Editing a minibinder against EACC1

The target was the effector-associated constant component EACC1 from Luteipulveratus sp. YIM 133132.

Target sequence, possibly a single domain of the protein: MEPTPIQLTIVPGSNRYDEDDERWYGQVAGLRTELASQVGLAPPSPGPPGTKGLLDETIVALGTSGAITATVEIVRMFLARDRTRTVDLVWTDAQGQERRFHATADNASDDTLTPVVESIAKQVASS

Starting minibinder: SIIQKILKDRFRDLFVIALKLQDRIIFLEKNGMDPKEVERLKAEKKEVEKKLAIVSEQKRIVKEILAQ

In silico complex, binder last:
């Protein structure tokens, strides 16, 4: 299994709702719908054995500059609609290290997120 | 409590099921595939969402009882 698609894991969080709140489910489902529609989800794959980490995370394929732009905009809008929302962007760098960027309404401007997502796409592609 | 853990675990399982149904529905609709299966999956997703709402209410009630 050589090169996999360029993948970014998007993990929404809330300072207001517990992760097991029905209202939070609706917000997570909405985010996933937008990402699936405009960016494209990574191909369905089984999670690693023993993992339960799929509850609120979405894995997107960053194969185009359009996918990068759409991802940035969707995350920005998600954070802008409720200041208690957060998003962690998670990826594996070329060295195999898990990396994470924590985005909130206060630090999720287009000028901040676009370089981060572009850098992630380049790091994963060059591995 | 044991009851709260059981309800949290059930909510999490239903949450995951609903999201996986959503992913499948989106995939089939995007590719214009199998509209009868899409309708079946949408109905199944609605049933799971009803269960999510029920378990959410159960969790709220148990929390209130235990706080007394």
């Amino acid at each position: 299994m050589e090169p996999t698609p360029i993948q970014l894991t998007i993990v929404p969080g809330s300072n207001r709702y517990d992760e097991d709140d029905e209202r939070w489910y609706g917000q997570v489902a909405g985010l996933r719908t937008e990402l699936a529609s405009q960016v494209g989800l990574a191909p369905p794959s089984p999670g690693p054995p023993g993992t339960k980490g799929l509850l609120d995370e979405t894995i997107v394929a960053l194969g185009t500059s359009g996918a990068i732009t759409a991802t940035v905009e969707i995350v920005r809008m998600f954070l802008a609609r409720d200041r208690t929302r957060t998003v962690d962007l998670v990826w594996t760098d070329a060295q195999g290290q898990e990396r994470r960027f924590h985005a909130t309404a206060d630090n999720a401007s287009d000028d901040t997120l676009t370089p981060v997502v572009e850098s992630i796409a380049k790091q994963v592609a060059s591995s | 409590s044991i009851i709260q853990k059981i309800l949290k675990d059930r909510f999490r399982d239903l949450f995951v099921i609903a999201l996986k149904l959503q992913d499948r529905i989106i995939f089939l609709e995007k590719n214009g595939m199998d509209p009868k299966e899409v309708e079946r999956l949408k109905a199944e997703k609605k049933e799971v969402e009803k269960k999510l709402a029920i378990v959410s209410e159960q969790k709220r009630i148990v929390k209130e009882i235990l706080a007394q």

All structures and effects on binding described here came from a prediction model, so they are plausible estimates and not measurements.

Step 1, R12N+I26V, ranked worse than the template, meaning the best design so far and at this point the starting one. Both positions lay on the binder's first helix, where Arg12 had hydrogen bonded to the backbone of target Lys52 and Ile26 had rested against target Thr33 and Ala36. The shorter side chains may have fallen short of those partners, but the variant could not be placed reliably on the target, and neither edit could be singled out.

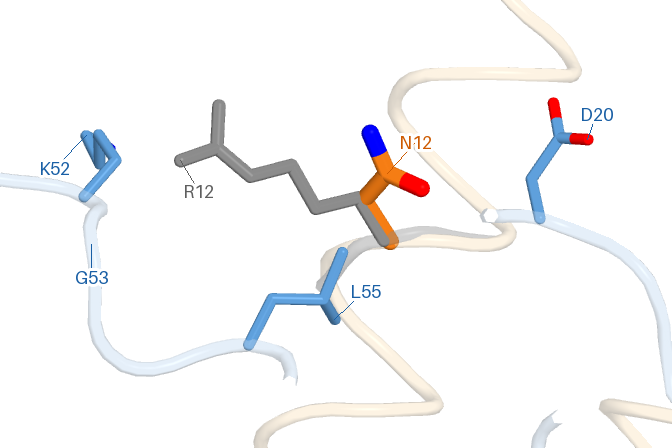
R12N near target Asp20, Lys52, Gly53 and Leu55, with the variant laid onto the template's pose, the old side chain gray, the new one orange and target residues blue. The close-ups each come from a single predicted structure, whose polar contacts are dashed; only those that persist from model to model count as bonds in the text.

In step 2, R12K+E49L underperformed in silico. Lysine kept the positive charge at binder position 12, whereas leucine removed the carboxylate of Glu49, a second-helix residue that had both touched target Tyr25 and hydrogen bonded to it. A leucine side chain cannot make such a bond, although no dependable complex emerged to show what either new residue did.

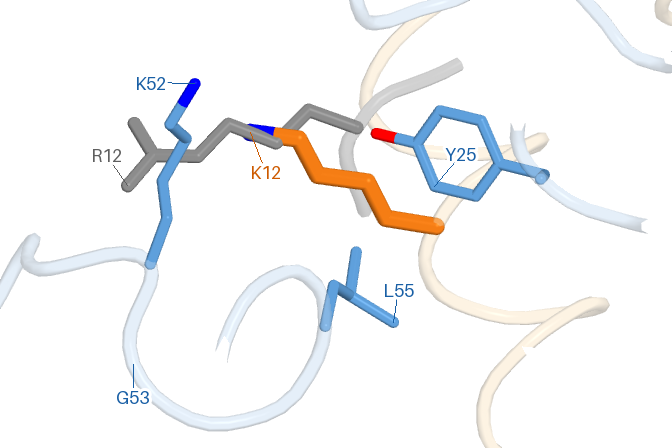
R12K beside target Tyr25, Lys52, Gly53 and Leu55.

Step 3, L52F, was predicted to be harmless, ranking about level with the template. Leu52 on the binder's second helix had leaned on target Tyr25, and phenylalanine kept that contact while also reaching target Glu22. There seemed to be room for the ring, but the added contact brought no clear benefit, and the edit was not kept.

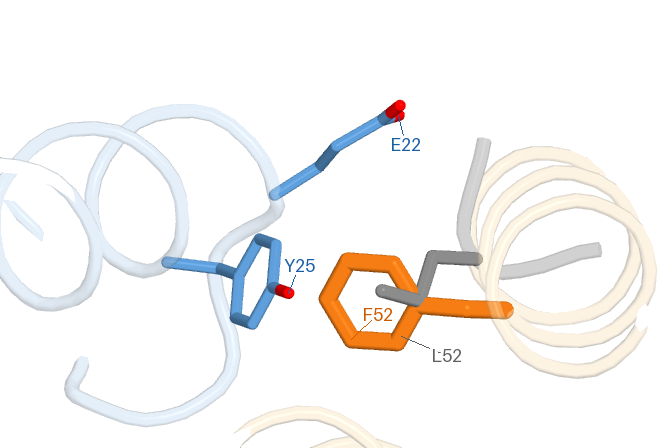
L52F with target Glu22 and Tyr25.

L19D, in step 4, was expected to reduce affinity. Leu19 on the binder's first helix had lain against Tyr25, Ala29 and Arg32 of a target helix, and with aspartate there the model found no convincing placement. Despite the nearby arginine, this patch probably suited a nonpolar side chain, since a carboxylate pays heavily for giving up its water.

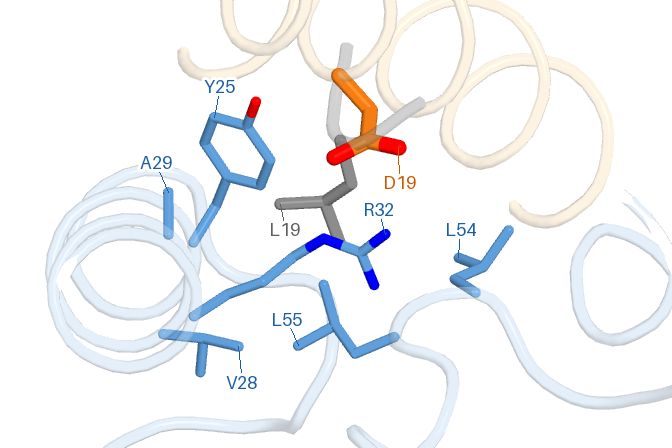
L19D among target Tyr25, Val28, Ala29, Arg32, Leu54 and Leu55.

Step 5 made R12K alone, and the ranking was essentially unchanged. The binder exchanged arginine's hydrogen bond to the backbone of target Lys52 for a salt bridge from lysine to target Glu19, apparently an even trade. This pointed to E49L, alone or in combination, as the likelier source of trouble in step 2. The template retained Arg12.

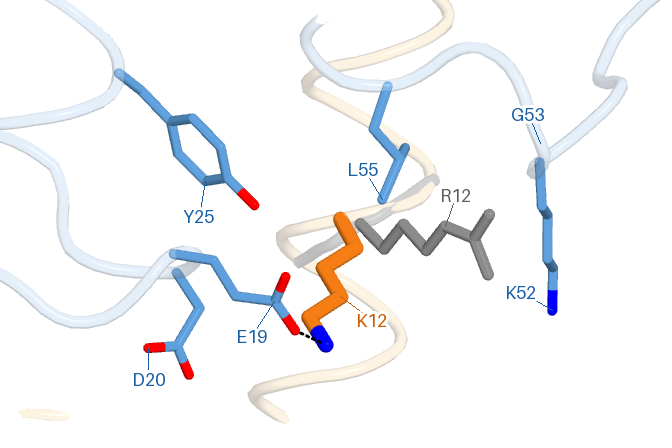
R12K with target Glu19, Asp20, Tyr25 and Lys52.

In step 6, K59E was predicted to be harmful. Lys59 on the binder's second helix had lain against target Asp20 and formed a salt bridge with it. Reversing the charge presumably turned attraction into repulsion on an acidic stretch of the target, though the variant's position was too uncertain to confirm it.

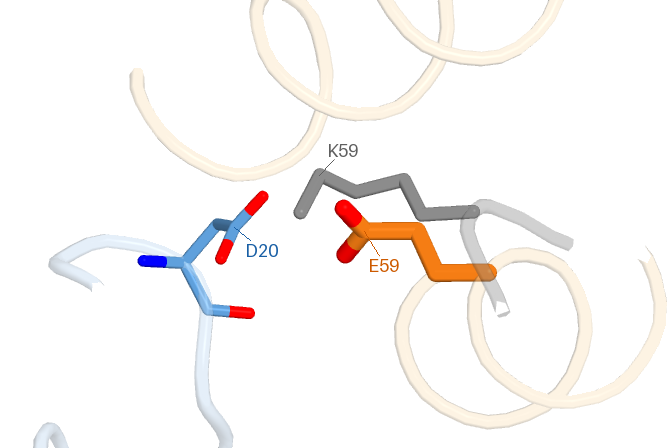
K59E next to target Asp20.

Step 7, L52T, ranked far better and became the template. Where leucine had touched target Tyr25, the smaller, more polar threonine made no consistent contact with the target, and the binder shifted. Binder Lys8 gained a salt bridge to target Asp20, and binder Phe11 and Arg12 came to rest on target Tyr25. In exchange, Phe11 left target Asp20 and Asp21, and binder Phe15 left target Val28.

The benefit therefore seemed indirect. Leucine and phenylalanine at position 52 had both engaged the target tyrosine and ranked alike, so withdrawing that bulk may have let the first helix settle more favorably around the ring.

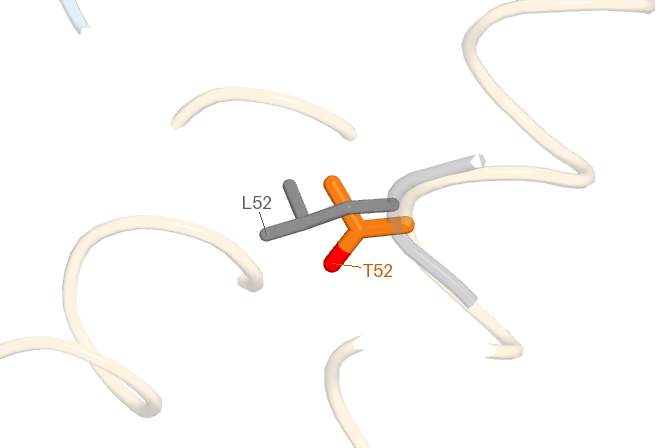
L52T, with the earlier binder laid onto the variant's pose and no target residue near enough to draw.

L19R, in step 8, underperformed badly in silico. In the shifted template, binder Leu19 sat between Ala29 on the target helix and Leu54 and Leu55 on a target loop. The arginine variant yielded no trustworthy complex. With both charges now having fared poorly here, the simplest reading was that the site favored a hydrophobic residue, and arginine's length and the nearby target Arg32 may have added to the cost.

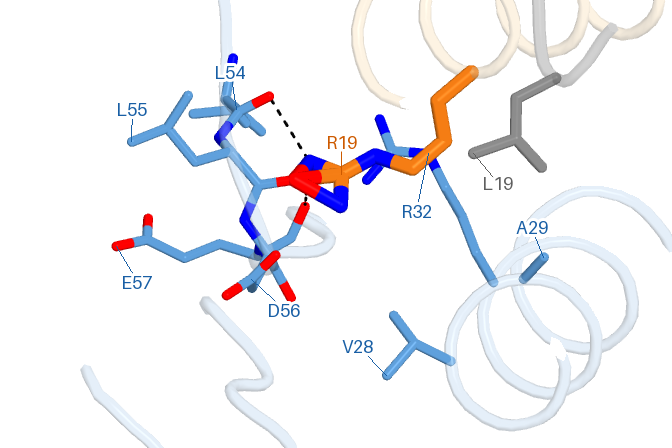
L19R surrounded by target Val28, Ala29, Arg32 and Leu54 through Glu57.

Step 9, F11L+D23Q, was expected to reduce affinity sharply. On the binder's first helix, Phe11 had covered target Glu22 and Tyr25, while Asp23 had formed a salt bridge with target Arg32 and touched target Leu41. The variant docked differently, with its Leu11 against target Thr51 and its Gln23 hydrogen bonded to target Thr9. Removing a ring and a charge together may have loosened widely separated anchors, but their shares could not be told apart.

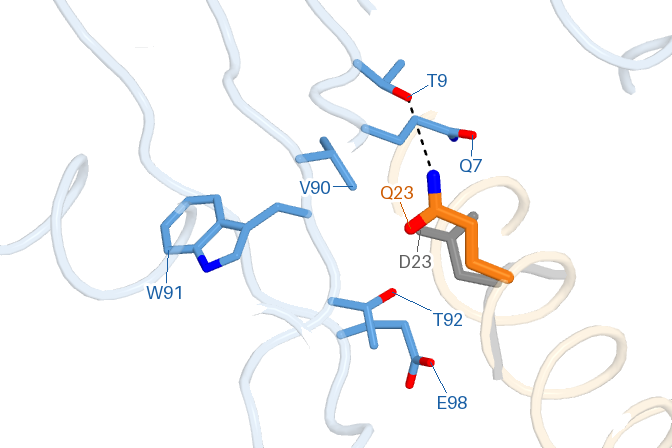
D23Q near target Gln7, Thr9, Trp91 and Glu98, with the template laid onto the variant's pose.

In step 10, F15W+D23E ranked far worse. Binder Phe15, on the first helix, had fitted among target Tyr25, Ala29 and Leu55, and binder Asp23 had paired with target Arg32. Each edit kept the chemical class but enlarged the side chain, so tryptophan may have crowded its site, or glutamate may have misplaced the charge. The model settled on no clear arrangement that could distinguish these possibilities.

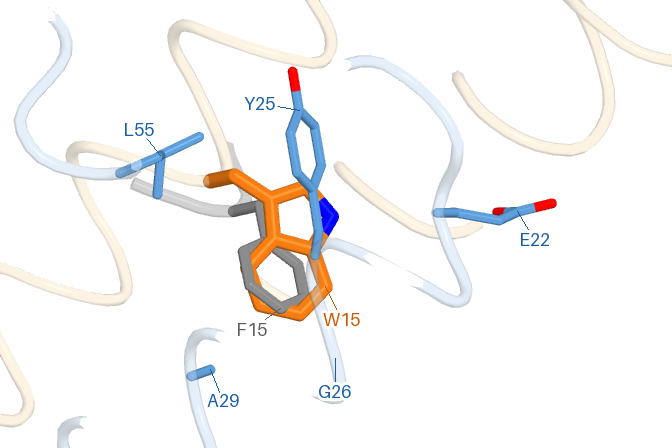
F15W with target Glu22, Tyr25, Gly26, Ala29 and Leu55.

Step 11, F11Y+V16E, outperformed the template in silico, and both edits were carried forward. Binder Tyr11 kept phenylalanine's contacts with target Glu22 and Tyr25. Further along the first helix, Val16 had touched only target Leu55, whereas Glu16 also reached target Gly53 and hydrogen bonded to the backbone of Leu54 and Leu55. Binder Leu19 regained contact with target Arg32 as well.

Exposed backbone amides in a loop are good partners for a carboxylate, which may have outweighed the closeness of Glu16 to the like charge of target Asp56. The visible changes centered on position 16, but neither edit was made alone, so the credit belonged to the pair.

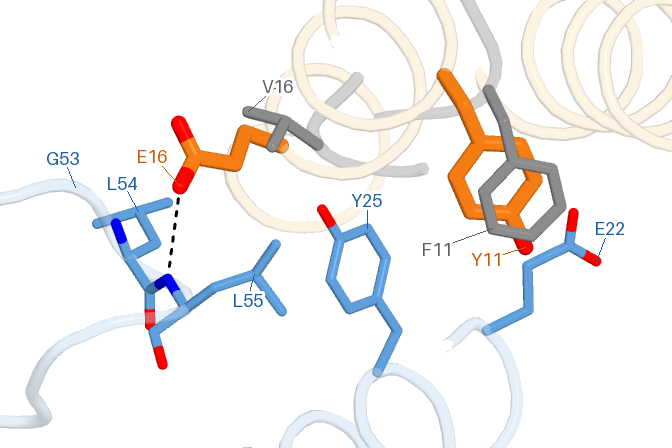
V16E and F11Y with target Glu22, Tyr25, Gly53, Leu54 and Leu55.

K8H, in step 12, was predicted to be harmful. Histidine at this first-helix position still touched target Asp20 and added contact and a hydrogen bond with target Tyr25, but lysine's salt bridge to Asp20 was gone. Binder Glu16 also lost its contact with target Gly53 and its bonds to the loop backbone. The new hydrogen bond apparently did not repay these losses.

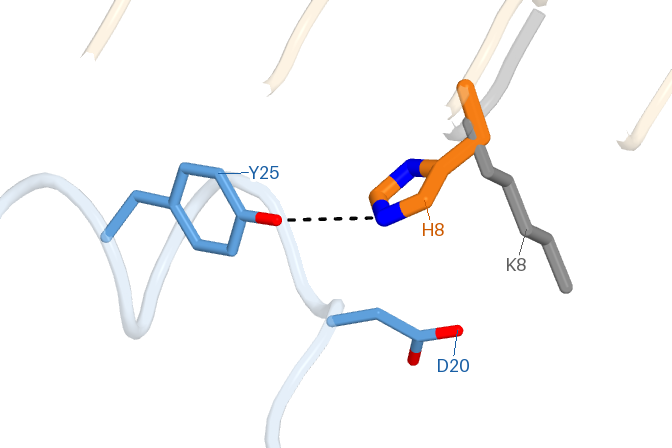
K8H beside target Asp20 and Tyr25.

Step 13, L19I+K59E, ranked much worse than the template. Binder Ile19 kept leucine's contacts with target Arg32, Leu54 and Leu55 but missed Ala29. Binder Lys59 had by now been paired with target Glu22, and Glu59 put a negative charge beside that acid instead. The salt bridge from binder Lys8 to target Asp20 also disappeared, as did the bond from binder Glu16 to the backbone of target Leu55. Repulsion would agree with step 6, although isoleucine's different branching could have contributed.

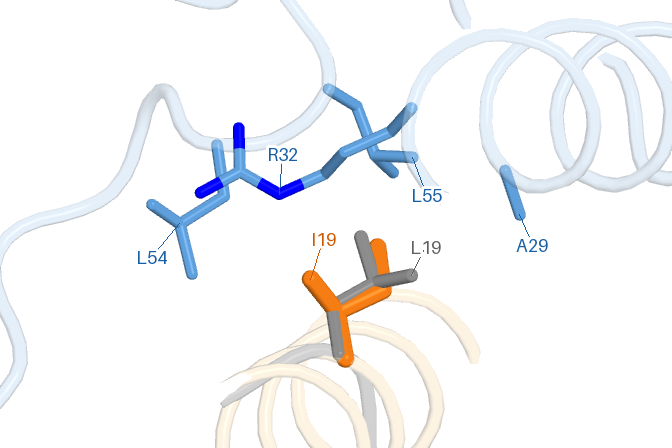
L19I among target Ala29, Arg32, Leu54 and Leu55.

In step 14, Q22H was expected to reduce affinity greatly. Gln22 on the binder's first helix had hydrogen bonded to target Thr33 and the backbone of Ala29 in the starting design, but in this template it only grazed Thr33. Even so, the histidine variant could not be docked with any certainty. The contacts did not explain so large an effect.

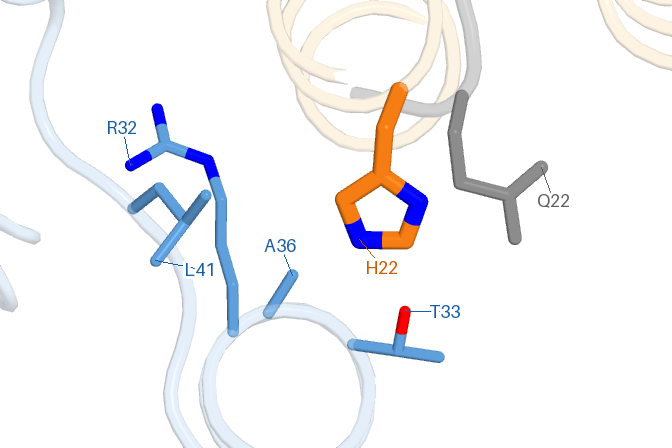
Q22H near target Arg32, Thr33, Ala36 and Leu41.

Step 15, E16K, was predicted to be very harmful. Lysine still lay against target Leu55 but lost glutamate's contact with Gly53 and its hydrogen bonds to the loop, and binder Lys30 lost its bond to the backbone of target Ala36. Charge alone might have recommended lysine, given target Asp56 nearby, yet no salt bridge formed. Accepting hydrogen bonds from the backbone, which a lysine side chain cannot do, seemed to matter more.

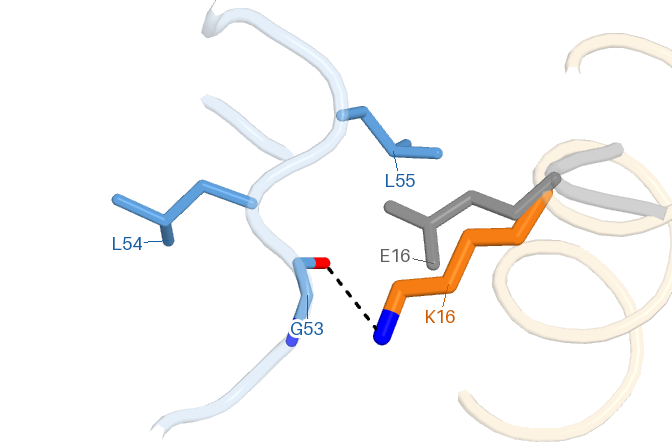
E16K against target Gly53, Leu54 and Leu55.

R12I+F15L, in step 16, underperformed by a wide margin in silico. In this template, binder Arg12 lay across target Tyr25 and Leu55 and formed a salt bridge with target Asp56, while binder Phe15 met the same tyrosine and leucine along with target Ala29. The variant had no well-defined position on the target. Smaller aliphatic residues probably could not replace that reach, charge and aromatic surface, though either edit might have dominated.

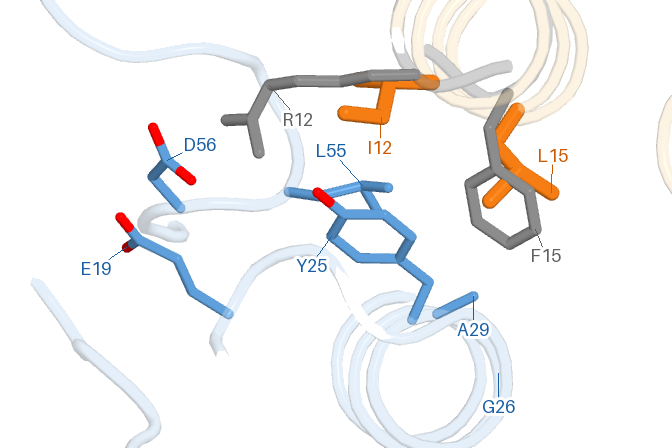
F15L and R12I with target Glu19, Tyr25, Ala29, Leu55 and Asp56.

Step 17, Y11R+D23A, ranked far worse. It removed the binder ring that had rested on target Glu22 and Tyr25, along with the carboxylate paired with target Arg32, and no credible complex was predicted. As in step 9, the two positions changed together, which suggested that at least one of these features mattered without showing which.

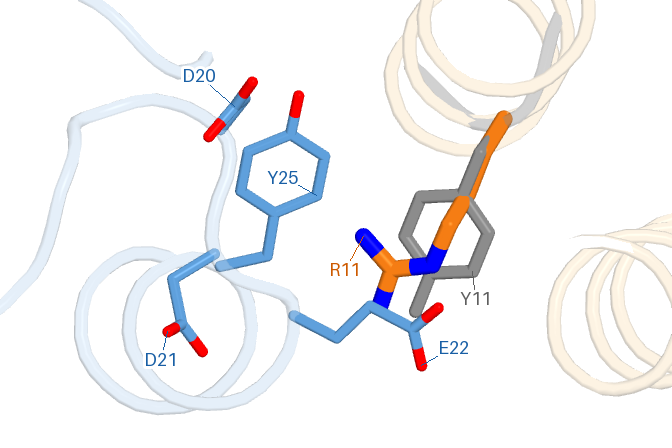
Y11R near target Asp20, Asp21, Glu22 and Tyr25, with the variant laid onto the template's pose.

The best design overall was the template from step 11, carrying F11Y+V16E+L52T. It ranked far better than the starting design, and its interface was predicted with confidence.

Final sequence: SIIQKILKDRYRDLFEIALKLQDRIIFLEKNGMDPKEVERLKAEKKEVEKKTAIVSEQKRIVKEILAQ

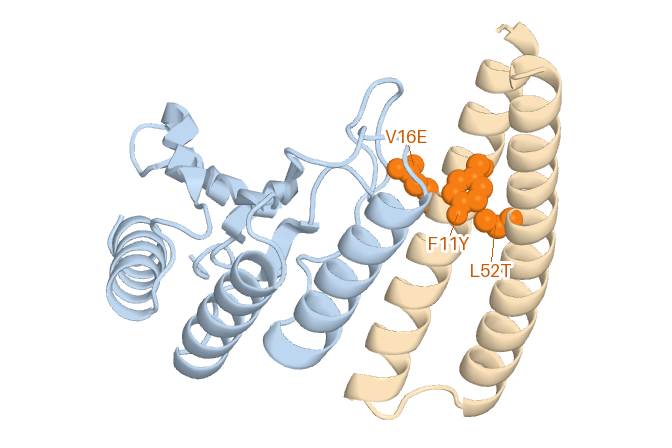
The whole final complex, with the target pale blue, the binder pale orange and the side chains changed by F11Y+V16E+L52T as orange spheres.

The predictions favored a binder whose first helix spanned the target helix bearing Tyr25 and Ala29 and the target loop from Gly53 to Asp56. Its center was hydrophobic, with binder Phe15 and Leu19 touching both elements and an aromatic residue at position 11 lying on target Tyr25. At binder position 16, the favored residue was a glutamate able to accept hydrogen bonds from the loop backbone. Further along, binder Ile26 covered target Thr33 and Ala36, and binder Lys30 bonded to the backbone of that alanine, though neither was edited alone.

Around this center the predictions favored complementary charges: binder Lys8, Arg12, Asp23 and Lys59 faced target Asp20, Asp56, Arg32 and Glu22, respectively, with binder Ser56 also hydrogen bonding to Glu22. At binder position 52, a small threonine that stayed clear of the target did better than either larger hydrophobic residue. The clearest things to avoid in the binder were a charge at 19, lysine at 16, an acid at 59, and histidine at 8 or 22. Resizing Phe15, replacing Asp23 and removing the ring at 11 also looked unfavorable, but that evidence came only from paired edits.